Biochemist: A methionine on one of the target's strands sits among leucine and valine side chains from the binder. The target is a DUF2345 domain-containing protein from Betaproteobacteria, possibly just one domain of it, and the binder is a 65-residue minibinder.

Target: QNAGIKLFAGKGKVEIQAQSDSIEVTAQKSVKLLSATETIEIAADQEILLTSGGAYIRLKGGAIEIHAPGKIDVKGASHAFSGPASMGYPLPALPTSTHAAAMQYRYHDDEPVQGAKYVATLPDGSTREGVLDSQGRMHLEDVPAGAIKVELGPDARPYARKDTTSNPDYKGERLSEADIDSIINKHGGA

Starting binder: DFILLVHIDPDGFTLYALDPETDERYTLNPGSRFRFGDRWWIAYAEPNDEDPKTGSVWLFPLPDD

A model of the two together, with the target as the first chain:
């Protein structure tokens, strides 16, 4: 498709936030940042790097490097060199989007799976471990946005299967990662 | 609101949306959504081929409406 995307705010501002990950802006051609009547502010906790053709300007660790393989040309009405100075710039504390998830496990005869260990892999790749309660339940709080994978270990108690009758509600369909992505995109309103 | 019920059956995991107050359950087809907390979720169960009692369950949050 050859359609572009436009973002307009007629009266209010436009805000773009990645609260737990990066914002990446890449163009095959130009990227322009323009403020017609006021300022452009650029701040980072660790480093700002501007580079092209081997030349760079780097702000890091309270220092500024201005390096180039070619000429550094400095022209102005006057030049002043003074002792050190600094400015504090408070960076915003962004809200972290978190969720809660709850599950219950039961055997085929509806008896709760008590005391089994579980491992939940969170969207950031970290893990949380726990033990199902007496009702076979687990609850996760403050989970980052994204997919959660839960794996169940063996029940701490011996359990003998009491009934081998198939459950007519069982769905045997297996989904690929592509199938899952398609389903999520369909429900996400894209 | 519902929670996810994972029912460990002879053939594998059967998923339900469960009302924990009434113990009523509703079968979840693959790709179906259920409401928990402040958003919609999709659940998918991936059984362990060697031991169907130890499969994986994935939860995928959907964007807010």
């Amino acid at each position: 498709q050859n359609a572009g995307i436009k973002l307009f705010a007629g009266k209010g501002k436009v805000e773009i936030q990645a609260q737990s990950d990066s914002i990446e802006v890449t163009a095959q051609k130009s990227v322009k940042l323009l403020s017609a009547t006021e300022t452009i502010e650029i701040a980072a906790d660790q480093e700002i790097l501007l580079t092209s053709g081997g030349a760079y300007i780097r702000l890091k660790g309270g220092a500024i490097e201005i390096h180039a393989p070619g000429k550094i040309d400095v022209k102005g009405a006057s030049h002043a060199f003074s002792g050190p100075a600094s400015m504090g710039y408070p960076l915003p504390a962004l809200p972290t989007s978190t969720h809660a998830a709850a599950m219950q496990y039961r055997y085929h005869d509806d008896e709760p799976v008590q005391g089994a260990k579980y491992v939940a892999t969170l969207p950031d790749g970290s893990t949380r471990e726990g033990v199902l309660d007496s009702q076979g339940r687990m609850h996760l709080e403050d989970v980052p946005a994204g997919a959660i994978k839960v794996e169940l270990g063996p029940d701490a108690r011996p359990y003998a299967r009491k009934d081998t009758t198939s459950n007519p509600d069982y769905k045997g369909e297996r989904l690929s990662e592509a199938d899952i992505d398609s389903i999520i995109n369909k429900h996400g309103g894209a | 609101d519902f929670i996810l019920l994972v029912h460990i059956d002879p053939d594998g995991f059967t998923l339900y949306a469960l009302d924990p107050e009434t113990d009523e359950r509703y079968t979840l087809n693959p790709g179906s959504r259920f409401r928990f907390g402040d958003r919609w979720w999709i659940a998918y169960a991936e059984p362990n081929d060697e031991d169907p009692k130890t499969g994986s369950v994935w939860l995928f949050p959907l964007p807010d409406d």

How do they fit together?

Structural biologist: All the structures and binding changes here come from computation, not measurement. That methionine is the target's M103. The binder's first strand pairs with target A102 to H108, its sixth pairs with I148 and V150, and its fifth lies against a target helix. Each design is compared with the reference, the best so far, initially the starting binder.

Biochemist: The first design swaps D11Q and L59E. Binder D11 hydrogen-bonds to target S166 and Y170, while L59 packs against M103 and pairs its backbone with I148. What happens?

Structural biologist: Predicted affinity falls sharply, and no reliable pose emerges. A charge beside the methionine is plausibly costly, though the longer glutamine could also upset the loop's hydrogen bonds.

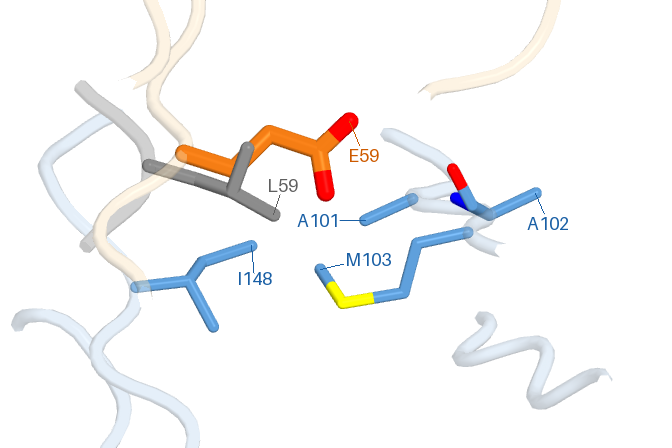
L59E near target M103 and I148, with the old side chain gray, the new one orange and target residues blue. Throughout, dashed lines are the polar contacts of just the one model drawn; only those that persist from model to model count as bonds in the text.

Biochemist: What about W58Y with L62H? Binder W58 lies against target A147 and K149, and L62 against H187.

Structural biologist: That is predicted to bind more weakly. Y58 keeps only K149, and H62 finds no lasting partner. The smaller ring and the more polar histidine probably each cover less surface.

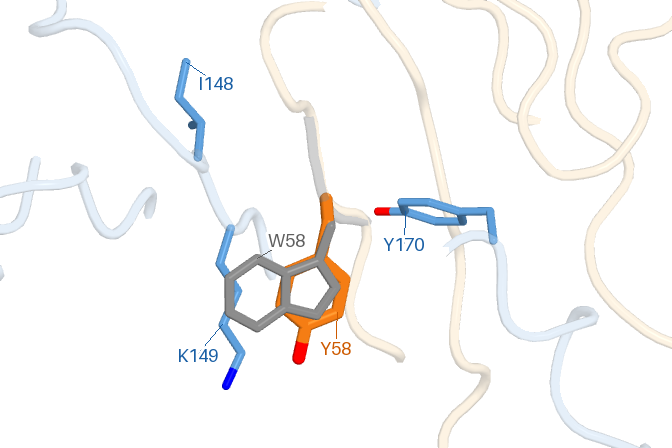
W58Y with target I148, K149 and Y170, the old binder overlaid on the new pose.

Biochemist: Next, L5P and D9M. Binder L5 rests on target Q104 and R106, and D9 hydrogen-bonds to N167.

Structural biologist: Computed binding goes far down, with no trustworthy placement. Proline tends to distort a strand, and methionine is a poor substitute for aspartate's hydrogen bonding. Either could be responsible.

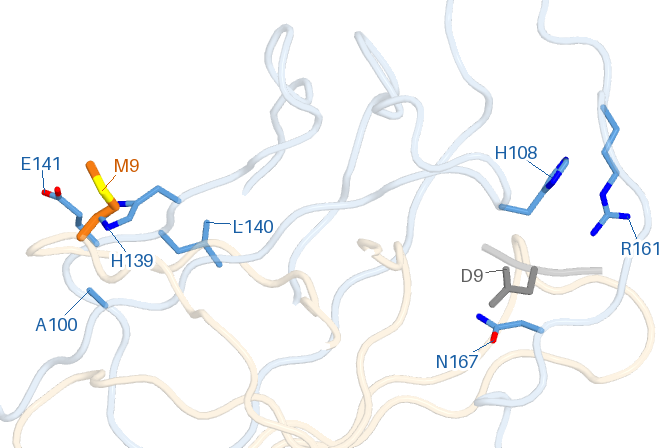
D9M overlaid on the earlier pose, near target H108, R161 and N167.

Biochemist: And P10D with Y16V? Binder P10 touches target T164, and Y16 hydrogen-bonds to N167 and D169.

Structural biologist: The pair is predicted to be strongly deleterious, leaving the binding mode uncertain. Valine lacks tyrosine's reach and hydroxyl, and losing proline may loosen the binder's turn.

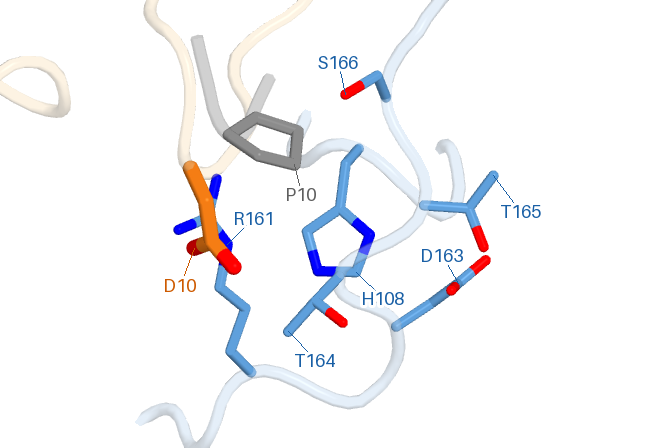
P10D overlaid on the earlier pose, near target D163, T164 and S166.

Biochemist: How do I3V and S56N fare? Binder I3 sits on target A102, and S56 on K149.

Structural biologist: Predicted affinity falls steeply, and the complex cannot be modelled with confidence. Both positions lie on the pairing strands, but their contacts don't explain so large an effect from such modest swaps.

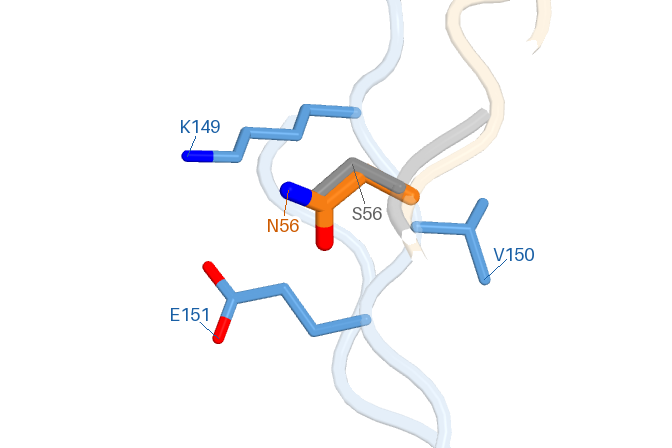
S56N beside target K149, V150 and E151.

Biochemist: Take H7Y and F13I. Binder H7 packs on target H108 and hydrogen-bonds to D110 and the Y107 backbone, while F13 only grazes Y170.

Structural biologist: They are expected to hurt badly, and no dependable pose results. Tyrosine may be too long to reproduce histidine's hydrogen bonds, although F13 could matter to the binder's own fold.

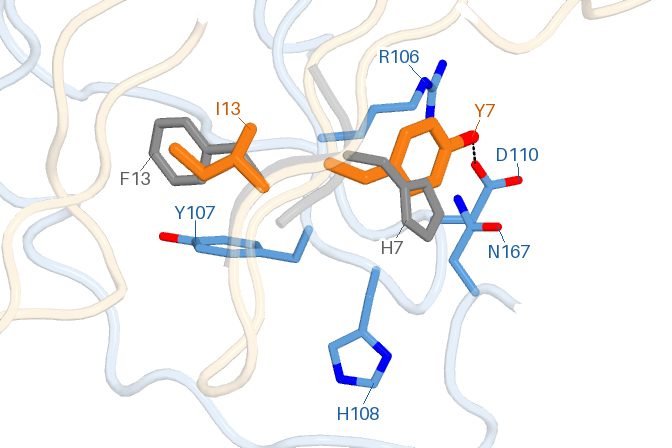
H7Y and F13I, with target Y107, H108 and D110.

Biochemist: Then R25K and L59F? Binder R25 forms a salt bridge with target D110 close to the like-charged R106, and L59 is the leucine on M103.

Structural biologist: Computed binding goes down. K25 keeps the bridge, and F59 adds packing on target A101, I148 and V150, so the contacts don't account for the decline. Touching more residues need not mean fitting better.

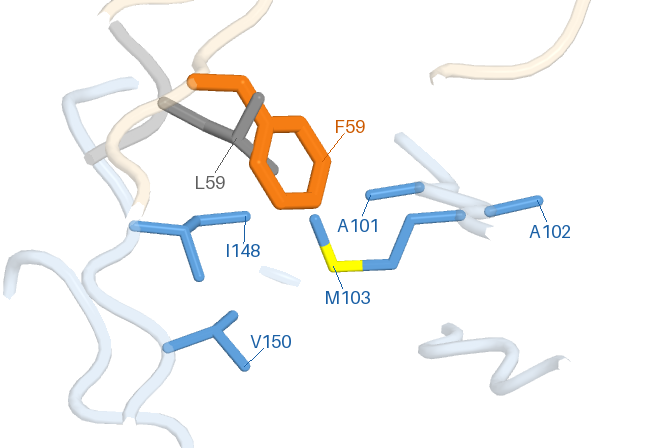
L59F among target A101, M103, I148 and V150.

Biochemist: What of L5E with W41Q? Binder L5 covers target Q104 and R106, and W41 spans H99, A100, A101 and I148.

Structural biologist: This design is predicted to bind far more weakly, without a settled pose. Glutamate might pair with R106, but both swaps give up hydrophobic surface, which may matter more.

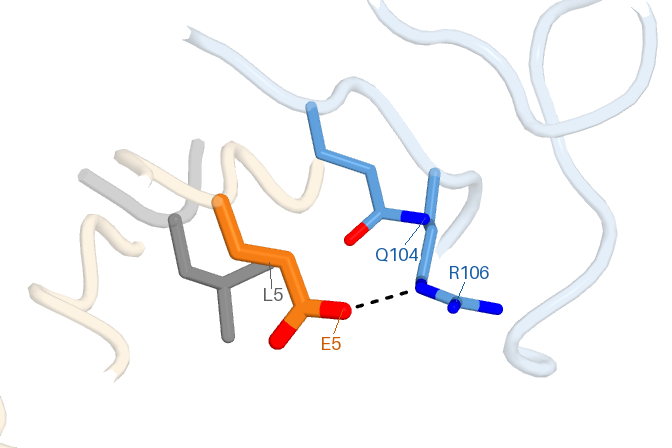
L5E beside target Q104 and R106.

Biochemist: Now L18M and F36Y. Binder L18 brushes target Q104 and R106, and F36 lies over A100, A101 and A102.

Structural biologist: Predicted affinity rises, so this becomes the reference, carrying both swaps. M18 and Y36 touch the same residues as before, and binder L4 loses a backbone hydrogen bond to A102. The contacts leave the gain unexplained, and neither swap can be singled out.

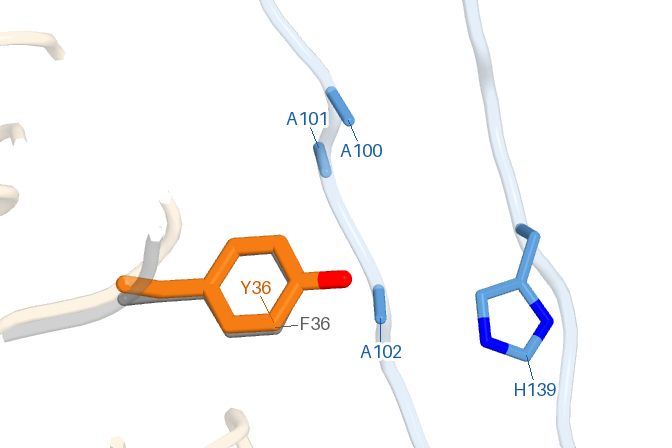
F36Y with target A100, A101, A102 and H139.

Biochemist: How about G37D and Y44Q? Binder G37 has no steady partner. Y44 packs on target R174, L175 and I180 and hydrogen-bonds to the L175 backbone.

Structural biologist: Together they are predicted to be beneficial, and both carry forward in a new reference. D37 packs on target A100 and hydrogen-bonds to its backbone. Q44 gives up I180 but keeps the other contacts. Binder A45 and E46 now engage R174, while D49 loses its salt bridge there. The added anchor at A100 may help, or the slimmer glutamine may let its strand settle against the target loop.

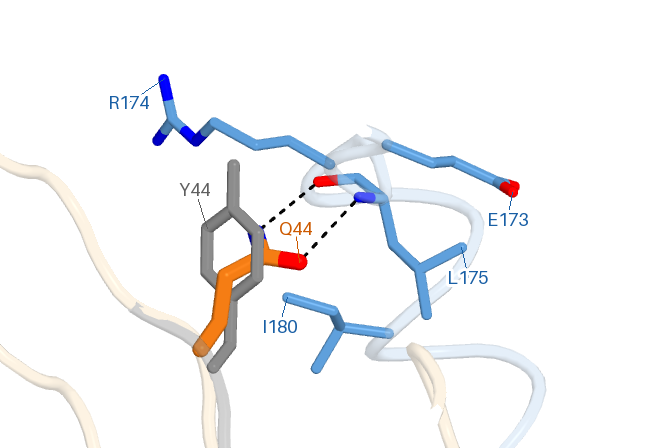
Y44Q near target R174, L175 and I180.

Biochemist: And L59Q with P61N? Binder L59 still rests on target M103, and P61 on G146.

Structural biologist: Computed binding goes down. Q59 keeps the leucine's contacts and N61 gains hydrogen bonds to G146, but binder G55 loses its backbone pairing with target L152. A polar group may suit M103 poorly, or the strand may shift without its proline.

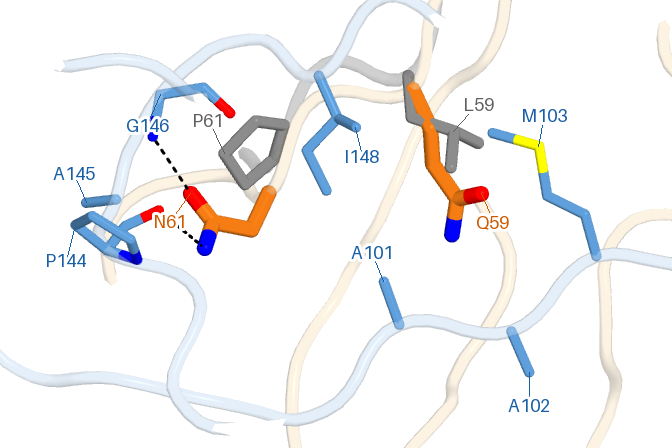
L59Q and P61N, with target M103, A145, G146 and I148.

Biochemist: What do I3A and I42A do? Binder I3 contacts target A102, and I42 contacts I183 in the helix.

Structural biologist: Predicted affinity falls a long way. A3 still reaches A102, but A42 scarcely meets I183, and binder D9 lets go of N167. Trimming both branched side chains probably leaves packing gaps and weakens their strands.

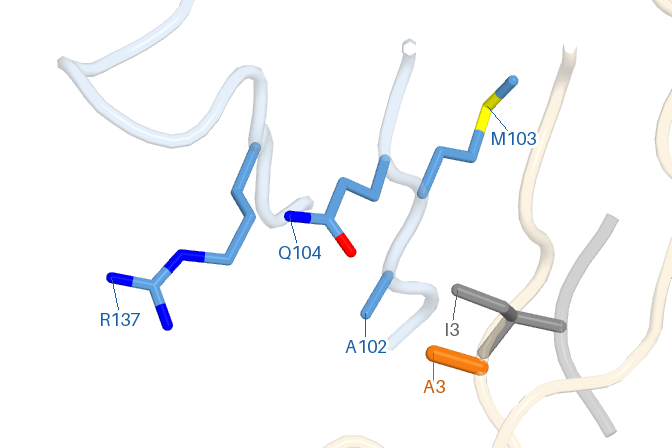
I3A near target A102, M103 and Q104.

Biochemist: Consider I8F and Q44E. Binder I8 pairs its backbone with target R106 and H108. Q44 packs on R174 and L175 and hydrogen-bonds to the latter's backbone.

Structural biologist: The combination is expected to hurt. F8 keeps the pairing and reaches target Y105, Y107, V113 and L152, but binder D9 and T14 lose packing. E44 keeps the hydrogen bond, loses its packing on L175 and forms no salt bridge with R174. The ring may displace its neighbours, or the charge may be poorly placed.

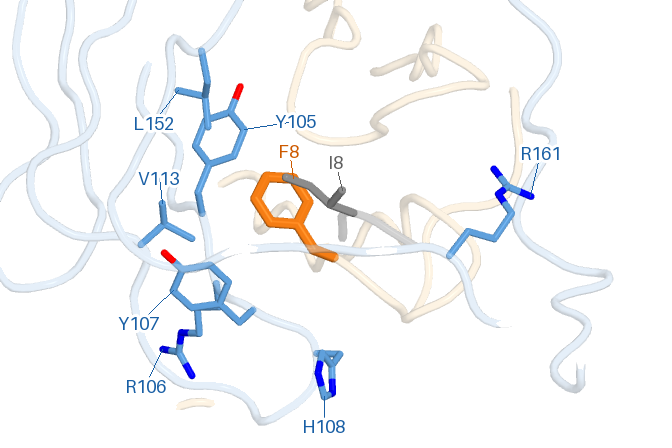
I8F among target Y105, Y107, V113 and L152.

Biochemist: What about R25W and I42L? Binder R25 bridges to target D110, and I42 sits on I183.

Structural biologist: These are predicted to be severely deleterious, with no convincing pose. Tryptophan cannot make the salt bridge, and leucine branches differently from isoleucine, so either site could suffer.

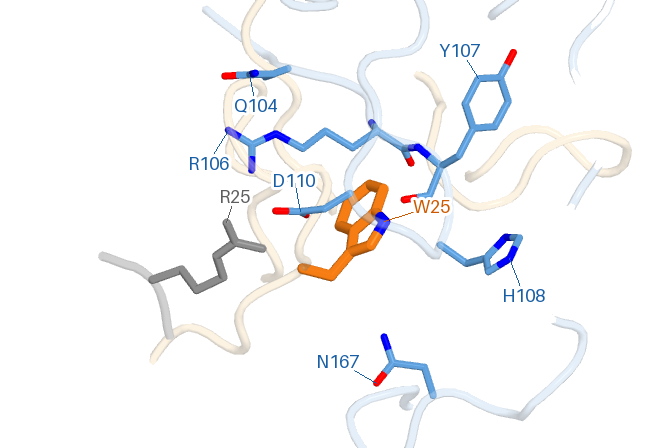
R25W overlaid on the earlier pose, near target R106, H108 and D110.

Biochemist: Suppose G12I accompanies W58Y. Binder G12 skims target Y170, and W58 now covers A147, I148 and K149.

Structural biologist: Computed binding goes down drastically, and the binder's position is unresolved. Both designs with Y58 fare poorly, suggesting a preference for the larger ring, though neither isolates it. Isoleucine may also strain the turn next to D11.

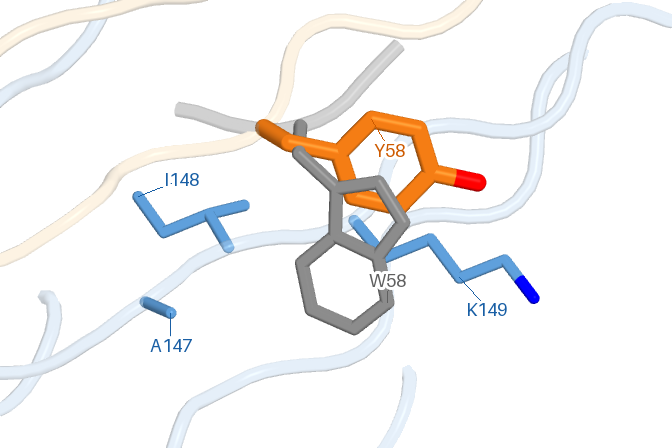
W58Y overlaid on the earlier pose, beside target A147, I148 and K149.

Biochemist: And P20R with P30N? Binder P20 just brushes target R137, and P30 packs on K171, E173 and L175.

Structural biologist: The design is predicted to bind more weakly. R20 has no stable partner, and N30 trades the packing for a hydrogen bond to the E173 backbone. Binder D23 also loses its salt bridge to R106, and A45 its hydrogen bond to R174. The prolines may be holding these loops in shape.

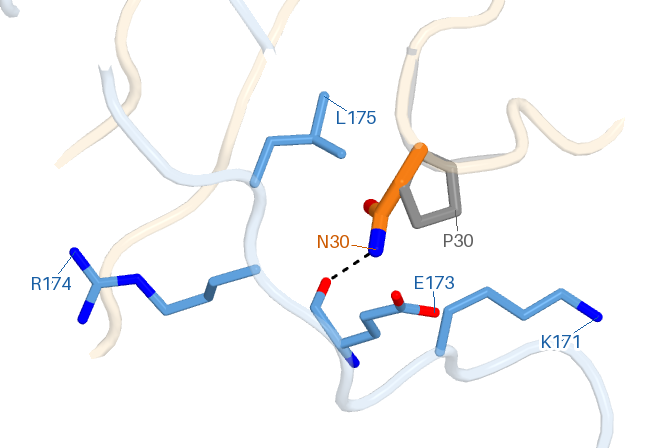
P30N near target K171, E173 and L175.

Biochemist: Which design comes out best overall?

Structural biologist: The one carrying L18M, F36Y, G37D and Y44Q. Its modelled interface is confident, and it is predicted to bind far more tightly than the start.

Final binder: DFILLVHIDPDGFTLYAMDPETDERYTLNPGSRFRYDDRWWIAQAEPNDEDPKTGSVWLFPLPDD

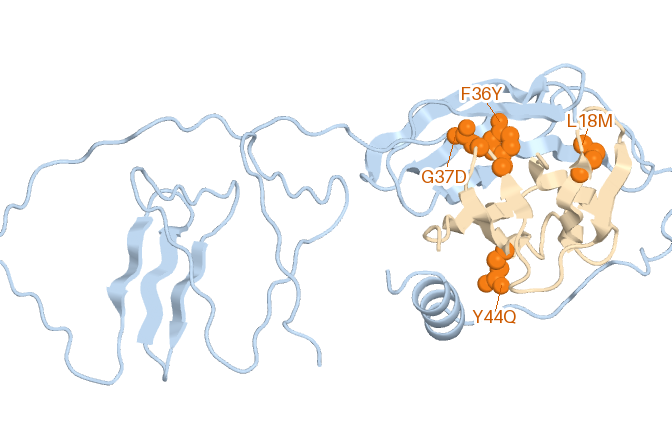
The final complex, with the target pale blue, the binder pale orange and side chains changed from the start as orange spheres.

Biochemist: So what does this target want from a binder?

Structural biologist: Every swap comes paired, so single-position preferences are inferences. The predictions favor backbone pairing on both sides of the target's sheet, through binder L4, V6 and I8 and through G55, V57 and L59. Around that they favor aliphatic side chains: L4, V57 and L59 on target M103, I3 on A102, L5 on Q104 and R106, and I42 on I183. Aromatic binder residues Y36, W41, W58 and F60 cover the adjoining surface.

The polar positions appear to need a particular reach: binder H7 and R25 for target D110, D23 for R106, and D9, D11 and Y16 for the loop from S166 to Y170. At the edges, the predictions favor D37 at target A100 together with a neutral Q44 at R174 and L175.

They argue against polar or charged side chains on M103, proline in the first strand, shrinking the hydrophobic residues, and replacing the binder's prolines or G12. Larger rings at binder positions 8 and 59 add contacts, yet both appear in designs with lower predicted affinity.